# Substitutions in a minibinder modelled against a cyanobacterial endonuclease/exonuclease/phosphatase domain-containing protein

The starting design was a 66-residue minibinder that paired two strands with the target and laid a helix across a neighbouring surface. The target sequence, from a Cyanobacteriota endonuclease/exonuclease/phosphatase domain-containing protein, may represent only one domain. All structures and outcomes below were computed, and none was confirmed by experiment.

Target: MGIKIITFNIRYDKPDPGNYRWEVRKNAVASLIYEYAPDIIGTQEVKVNQLLDLQKLLPNYYSLGGDRRGTGDDEHCAIFYKKDRLNCLDHGDFWLSETPNVPASITSSWGNHLPRIASWARFNIVEDNRQIVIINTHLDYDSKKAR

Starting design: MDDSEGMTIFYAYTDDGEVPLVILIDIEVDDDDDDEAVRERIRKELRVIVEYAKEELGVDVEFELN

Modelled complex:
Amino acid sequence: MGIKIITFNIRYDKPDPGNYRWEVRKNAVASLIYEYAPDIIGTQEVKVNQLLDLQKLLPNYYSLGGDRRGTGDDEHCAIFYKKDRLNCLDHGDFWLSETPNVPASITSSWGNHLPRIASWARFNIVEDNRQIVIINTHLDYDSKKAR
Amino acid sequence: MDDSEGMTIFYAYTDDGEVPLVILIDIEVDDDDDDEAVRERIRKELRVIVEYAKEELGVDVEFELN
């Protein structure tokens, strides 16, 4: 049996015009997720208020993953998973740097100016008792800033 | 109006004998003049992911570039 997975960059909450504002579009985002009924969602650009909104709008999902600074007030690469399809056996975060276990670490010689988090989880699939490992991240490159 | 921009759907299948690793990456690259430094950043960051999977998660990964 297959595990349905989506990646979804939800675009962080910023002062967008009209229907692009998070407070307007959050219900459409949740409805789309509900329609597709994925087992696992790798999300990107999720601020803490958006995380809380999605948790309320998606009661059939658990979420995991910290924010990229490790403080609770920055962007997440949160992993959502269906409560009745998957059991989380282990999870964590690491940073894309020479020291991945140091929270919010940056290797400046690579041209990075912001920490880059990767969130991961090891799941047991309830139906067949097999495992799957997920890593979720967001790679945003602005070559002009790197110079 | 708004649609499913930024969403990609796929299926992962479990097999006997090994635990699949699925790496979900949303990549955004400016289409300015191509920059080898950006490619090298991508290689370094992917290497961190592969090494972390092997060392910390116990998933054997053979990295293949197409």
């Amino acid at each position: 049996m297959g595990i349905k997975i989506i990646t979804f960059n939800i675009r962080y909450d910023k002062p967008d015009p009209g229907n692009y504002r998070w407070e307007v579009r959050k219900n459409a985002v949740a409805s789309l997720i509900y329609e597709y009924a994925p087992d696992i969602i790798g999300t990107q650009e999720v601020k803490v208020n958006q995380l809380l909104d999605l948790q309320k709008l998606l009661p059939n999902y658990y979420s995991l993953g910290g924010d990229r600074r490790g403080t609770g007030d920055d962007e997440h690469c949160a992993i959502f998973y269906k409560k009745d399809r998957l059991n989380c056996l282990d999870h964590g975060d690491f940073w894309l740097s020479e020291t991945p276990n140091v929270p919010a670490s940056i290797t400046s010689s690579w041209g990075n100016h912001l920490p880059r988090i990767a969130s991961w989880a090891r799941f047991n699939i309830v139906e067949d008792n097999r495992q799957i490992v997920i890593i979720n991240t967001h790679l945003d490159y602005d070559s002009k800033k790197a110079r | 109006m708004d649609d499913s921009e930024g969403m990609t759907i796929f299926y992962a299948y479990t097999d006997d004998g090994e635990v699949p690793l699925v790496i979900l990456i949303d990549i955004e690259v400016d289409d300015d003049d191509d920059d080898e430094a950006v490619r090298e950043r991508i290689r370094k960051e992917l290497r961190v992911i592969v090494e972390y999977a092997k060392e910390e998660l116990g998933v054997d990964v053979e990295f293949e570039l197409n």

The binder's first strand formed backbone hydrogen bonds along target I3 to N9, and its second strand and adjoining loop did so along target V133 to Y141. Its helix covered target F94, L96, W110 and W120. Each mutant was built on and compared with the baseline, the best design up to that point. All substitutions were in the binder.

## 1. D3L and T14P

This mutant ranked better and became the baseline. In the N-terminal loop, D3 had lacked a stable partner, whereas leucine lay against target R25 and A28. After the first strand, proline gave up threonine's hydrogen bond to target D128 but gained a backbone bond to R130 and packed among I3, I125 and I132. Either nonpolar addition may have helped.

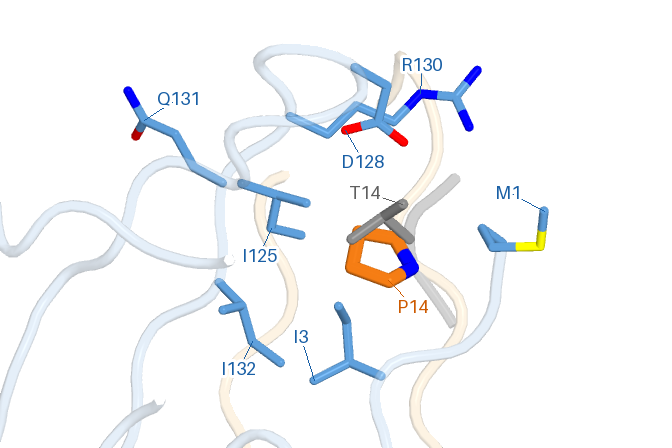
T14P near target I3, I125, D128, R130 and I132, with the old side chain gray, the new one orange and target residues blue. Throughout, dashed lines are the polar contacts of just the one model drawn; some don't hold up in repeat predictions, and the text doesn't count them.

## 2. M1A and I27Q

Computed binding went down, and the baseline was retained. Alanine lost methionine's contacts with target N19 and Y20, while binder L3 left R25 and A28. On the second strand, glutamine still met target L139 but lost Y141. Both substitutions removed hydrophobic surface, a plausible cost at either site.

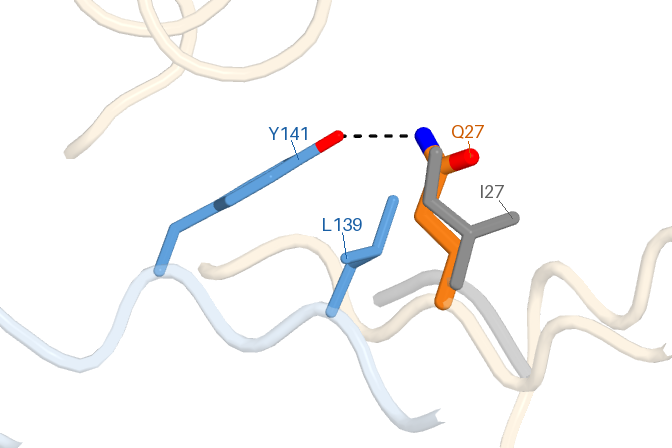
I27Q with target L139 and Y141.

## 3. I23K and K44I

The ranking was essentially unchanged, so neither substitution was kept. Strand position 23 only grazed target I135 as isoleucine or lysine. Helix position 44 rested on target W110 in both forms, suggesting that lysine's aliphatic stem served about as well as isoleucine.

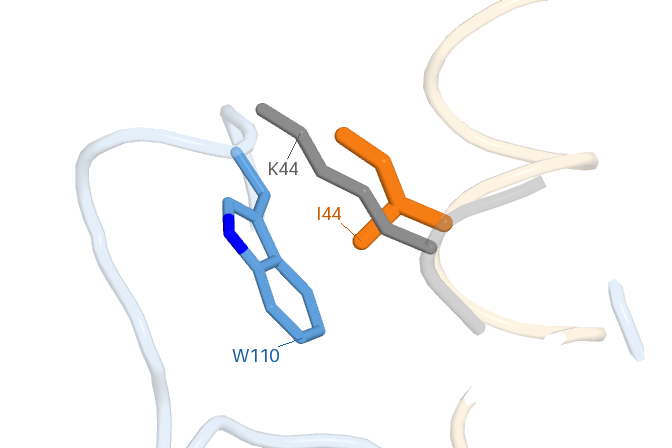
K44I with target W110.

## 4. S4F and E45D

The mutant outperformed the baseline in silico and replaced it. Serine had only brushed target L32, whereas phenylalanine packed against F8, I10 and L32, a hydrophobic patch suited to a ring. The surrounding loop rearranged, with binder D2 gaining a backbone bond to target R11. In the helix, the shorter aspartate kept the salt bridge to target R116 and hydrogen bond to Y141, lost W110 and N112, and gained L139. The substitutions' contributions were not separated.

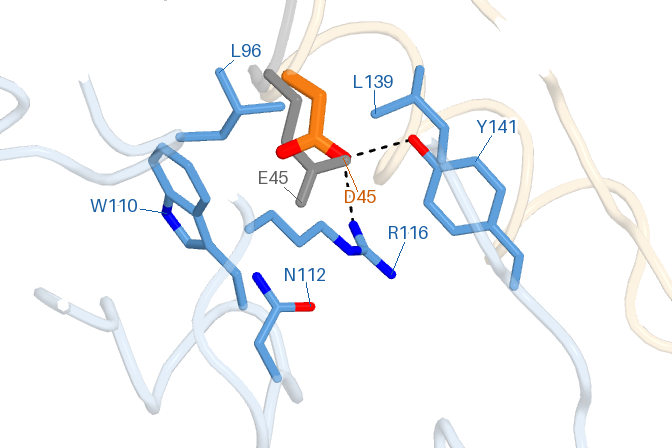
E45D with target L96, W110, N112, R116, L139 and Y141.

## 5. Y13I and R41I

This pair was computed to be unfavorable and was dropped. Loop residue 13 largely withdrew from target G2. In the helix, isoleucine kept contact with target Y141 but could not reproduce arginine's hydrogen bonds to N112 and the W110 backbone. Those bonds may have mattered more than any repulsion from target R116.

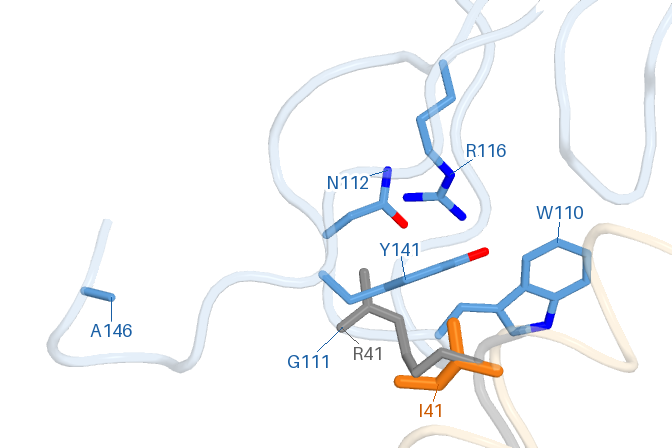
R41I with target W110, G111, N112, R116 and Y141.

## 6. E5N and Y52F

Computed binding held level, and the baseline stayed. On the first strand, asparagine traded a salt bridge with target R11 for hydrogen bonds to target N9 and E45, perhaps an even exchange. In the helix, phenylalanine lost target P100 but preserved aromatic packing on F94 and W120.

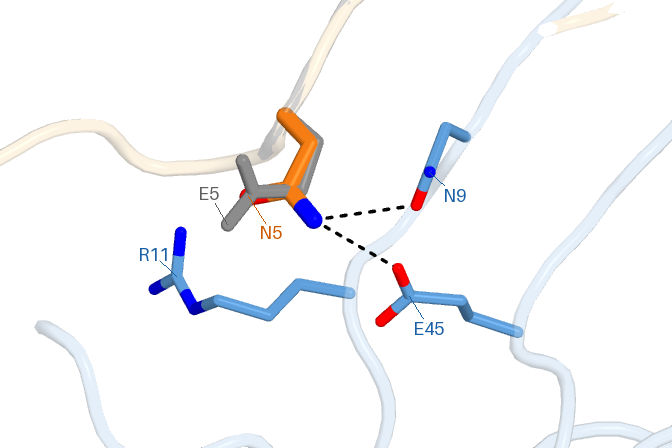
E5N with target N9, R11 and E45.

## 7. L3M and Y11M

The mutant ranked worse and was set aside. L3 had touched target Y20 and made a backbone bond to R25, while strand residue Y11 had covered target G2 and K4. Neither flexible methionine found a lasting partner, and binder M1 also lost its contacts, suggesting a loosened N-terminus.

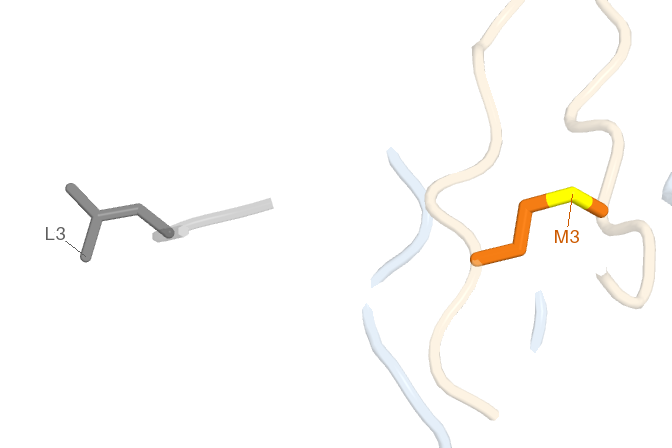
L3M, with the old binder overlaid on the new pose and no target residue near enough to draw.

## 8. L3M and V48I

Predicted binding weakened, so the baseline stood. Methionine at position 3 made only glancing contacts, and binder M1 and D2 lost interactions. In the helix, the larger isoleucine kept target L96 and W110 and gained S97, but lost F94 and P100. L3M was common to two unfavorable mutants, which implicated it without isolating it.

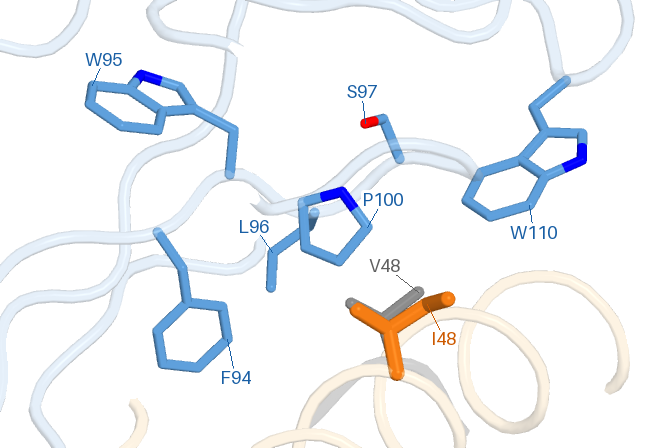
V48I with target F94, L96, S97, P100 and W110.

## 9. V19P and L57F

Predicted to bind more tightly, this mutant became the baseline. Loop residue 19 kept target Q131 but lost I132. At helix position 57, the backbone bond to target R122 disappeared, while phenylalanine added V133 to leucine's contacts with W120 and I135. The ring may have filled this hydrophobic surface better, although the proline could also have contributed. Binder R41 and D45 gained hydrogen bonds to target G111 and N112, respectively.

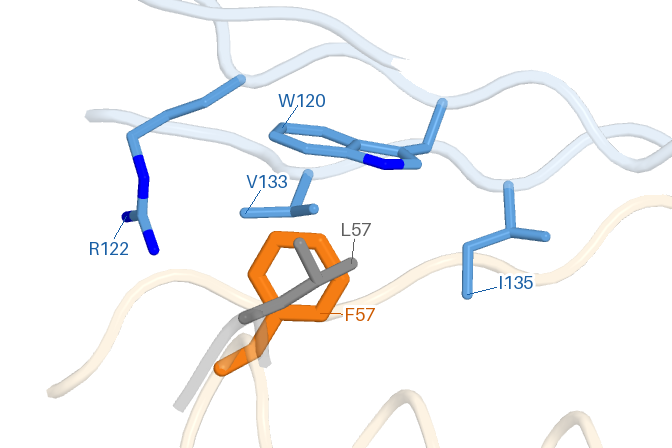
L57F with target W120, R122, V133 and I135.

## 10. F4L and I42W

These substitutions underperformed in silico and were discarded. Leucine kept target L32 and reached Y36 but lost F8 and I10, and binder D2 and L3 lost their backbone bonds. In the helix, tryptophan exchanged target Y141 for L139 and a hydrogen bond to the D140 backbone. Losing the ring at position 4 may have unseated the loop.

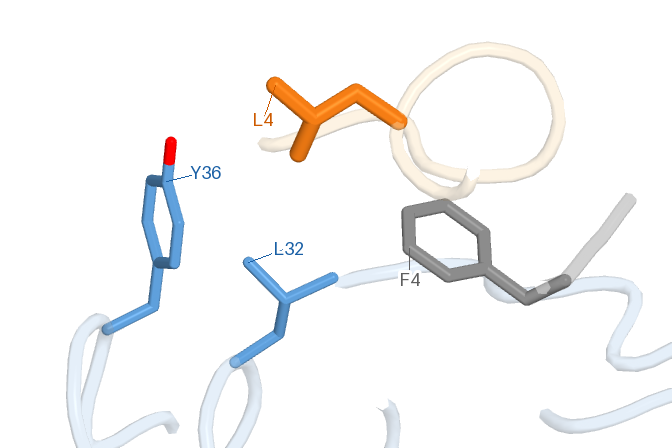
F4L with target L32 and Y36, the old binder overlaid on the new pose.

## 11. E5D and Y52F

The ranking hardly moved, and the baseline was kept. Aspartate preserved strand pairing with target N9 and formed a salt bridge with R11, possibly offset by its proximity to the acidic target E45. Phenylalanine lost tyrosine's hydrogen bond to target W120 but still packed on F94 and W120, so the hydroxyl again appeared dispensable.

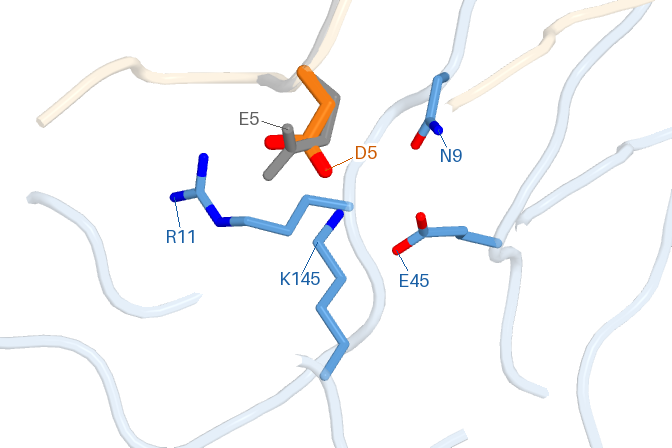
E5D with target N9, R11, E45 and K145.

## 12. P19M and D26S

The combination was computed to be unfavorable and was not adopted. Methionine extended the loop's contacts from target Q131 to R122 and V133. On the second strand, serine retained the backbone pairing and a hydrogen bond to target N9 but lost H138. These contacts did not establish which substitution was responsible.

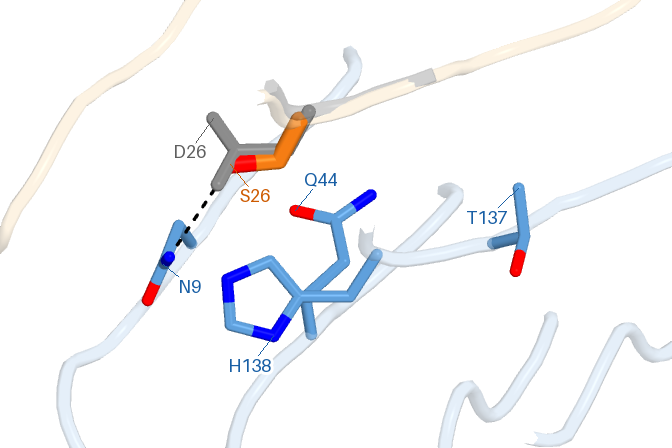
D26S with target N9, Q44, T137 and H138.

## 13. M1N and L3R

This mutant ranked far worse and was rejected. Neither polar replacement engaged the target: packing on P17 and Y20 vanished, as did backbone bonds to Y20 and R25. Binder D2 also released target R11, and F4 left I10 and L32. The loop seemed to depend on its hydrophobic residues acting together.

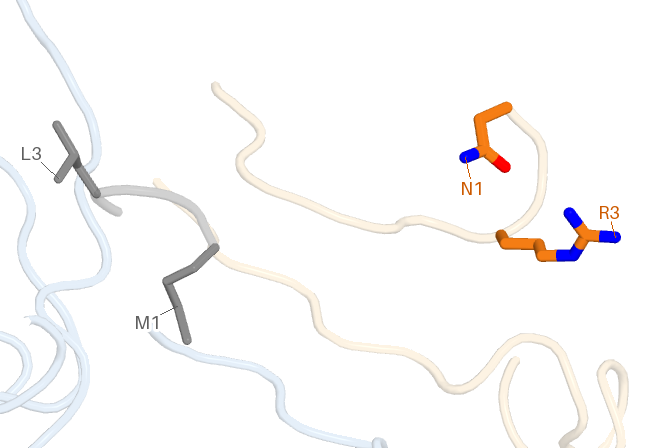
M1N and L3R, with the old binder overlaid on the new pose and no target residue near enough to draw.

## 14. T8E and A12V

No appreciable change in ranking followed, and the baseline remained. Both first-strand positions kept their backbone bonds, to target T7 and I3, respectively. Valine added packing on target I5 and I132, but binder P14 lost I132, so contact may simply have been redistributed.

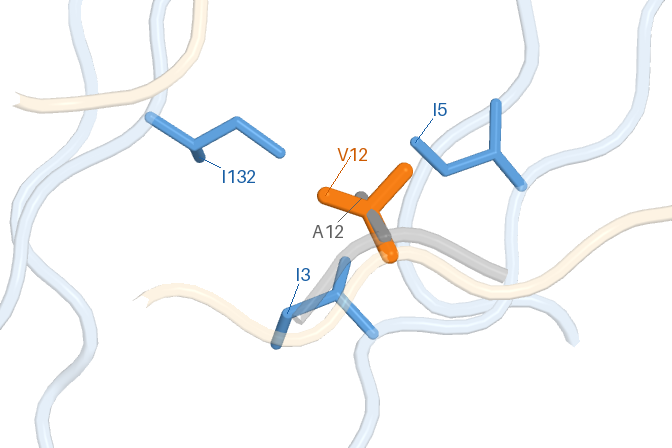
A12V with target I3, I5 and I132.

## 15. M1F and E28N

Computed binding fell, and the mutant was dropped. Although hydrophobic, phenylalanine did not take over methionine's contacts with target P17 and Y20, suggesting that shape mattered. On the second strand, asparagine removed a negative charge near target E45 and D140 but lost the hydrogen bond to N9.

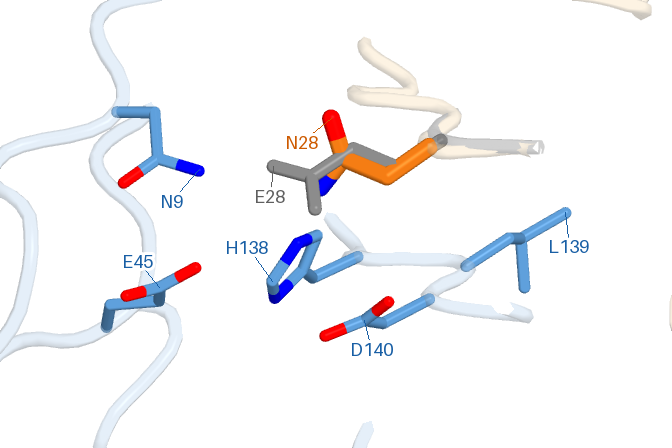
E28N with target N9, E45, H138, L139 and D140.

## 16. M7E and R41N

The mutant was predicted to bind more weakly and was not kept. On the first strand, glutamate abandoned methionine's hydrophobic partners, target I6, F8 and Y36, for T7 and the N9 backbone. Asparagine, like isoleucine earlier, kept only target Y141 and lost arginine's hydrogen bonds to W110, G111 and N112, probably lacking the reach. Either loss could have contributed.

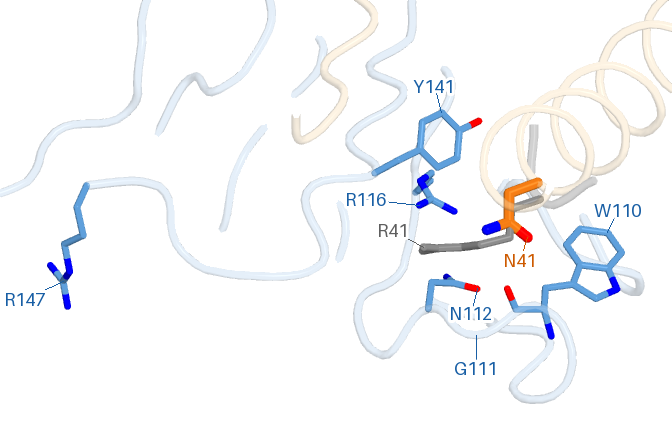
R41N with target W110, G111, N112, R116 and Y141.

## 17. Y13A and D26S

This mutant ranked about level with the baseline, which was retained. Alanine scarcely reached target G2, and serine again lost target H138 while preserving strand pairing. Both original side chains therefore seemed expendable, pointing tentatively to R41I in mutant 5 and P19M in mutant 12 as the costlier substitutions.

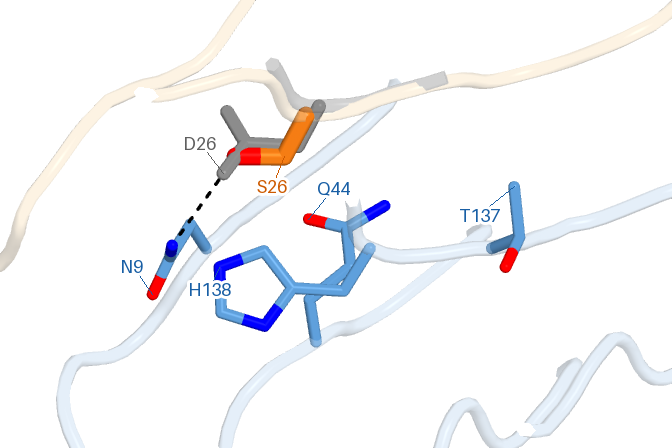
D26S with target N9, Q44, T137 and H138.

## 18. D2V and V29D

The mutant underperformed in silico and was discarded. Valine lost the backbone bond to target R11, and binder M1 lost its bond to Y20, possibly reflecting a shifted loop. Loop position 29 went from marginal contact with target Y141 to no stable contact.

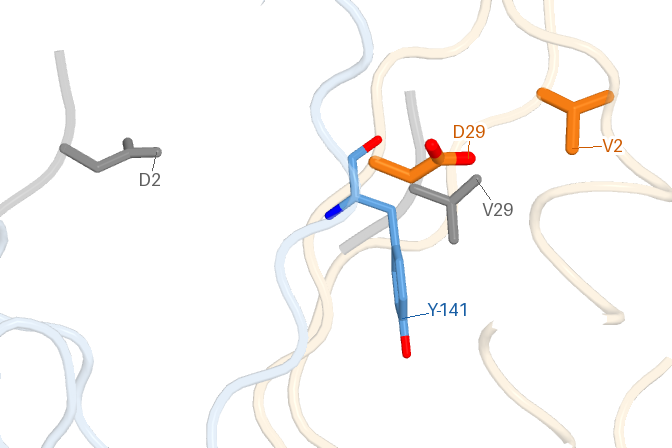
D2V and V29D with target Y141, the old binder overlaid on the new pose.

## The best design and the target's preferences

Mutant 9 was the best overall, carrying D3L, S4F, T14P, V19P, E45D and L57F. It ranked far better than the starting design, and its interface was predicted with confidence.

Final design: MDLFEGMTIFYAYPDDGEPPLVILIDIEVDDDDDDEAVRERIRKDLRVIVEYAKEEFGVDVEFELN

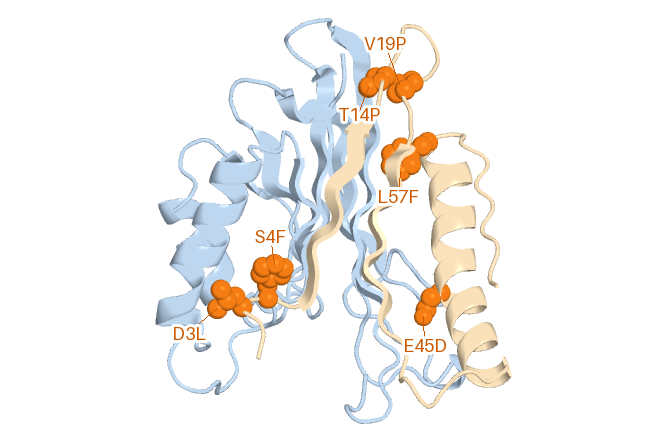
The final complex, with the target pale blue, the binder pale orange and side chains differing from the start as orange spheres.

The predictions favored two paired strands flanked by hydrophobic packing, although the paired substitutions left individual contributions uncertain. At the binder's N-terminus, they favored M1 and L3 against target Y20, D2 beside R11, an aromatic F4 against F8, I10 and L32, and a nonpolar M7 against I6, F8 and Y36. P14 suited the patch around target I125 and I132.

Along the binder's helix, the preferred arrangement was a long hydrogen-bond donor, R41, reaching target W110 to N112, an acid at 45 facing R116, a compact V48, and aromatic rings at 52 and 57 against W120. Binder positions 5, 8, 12, 13, 23, 26 and 44 tolerated some variation. The predictions argued against replacing the hydrophobic N-terminal residues, especially with polar ones, shortening R41, or assuming that extra contacts alone would improve a design.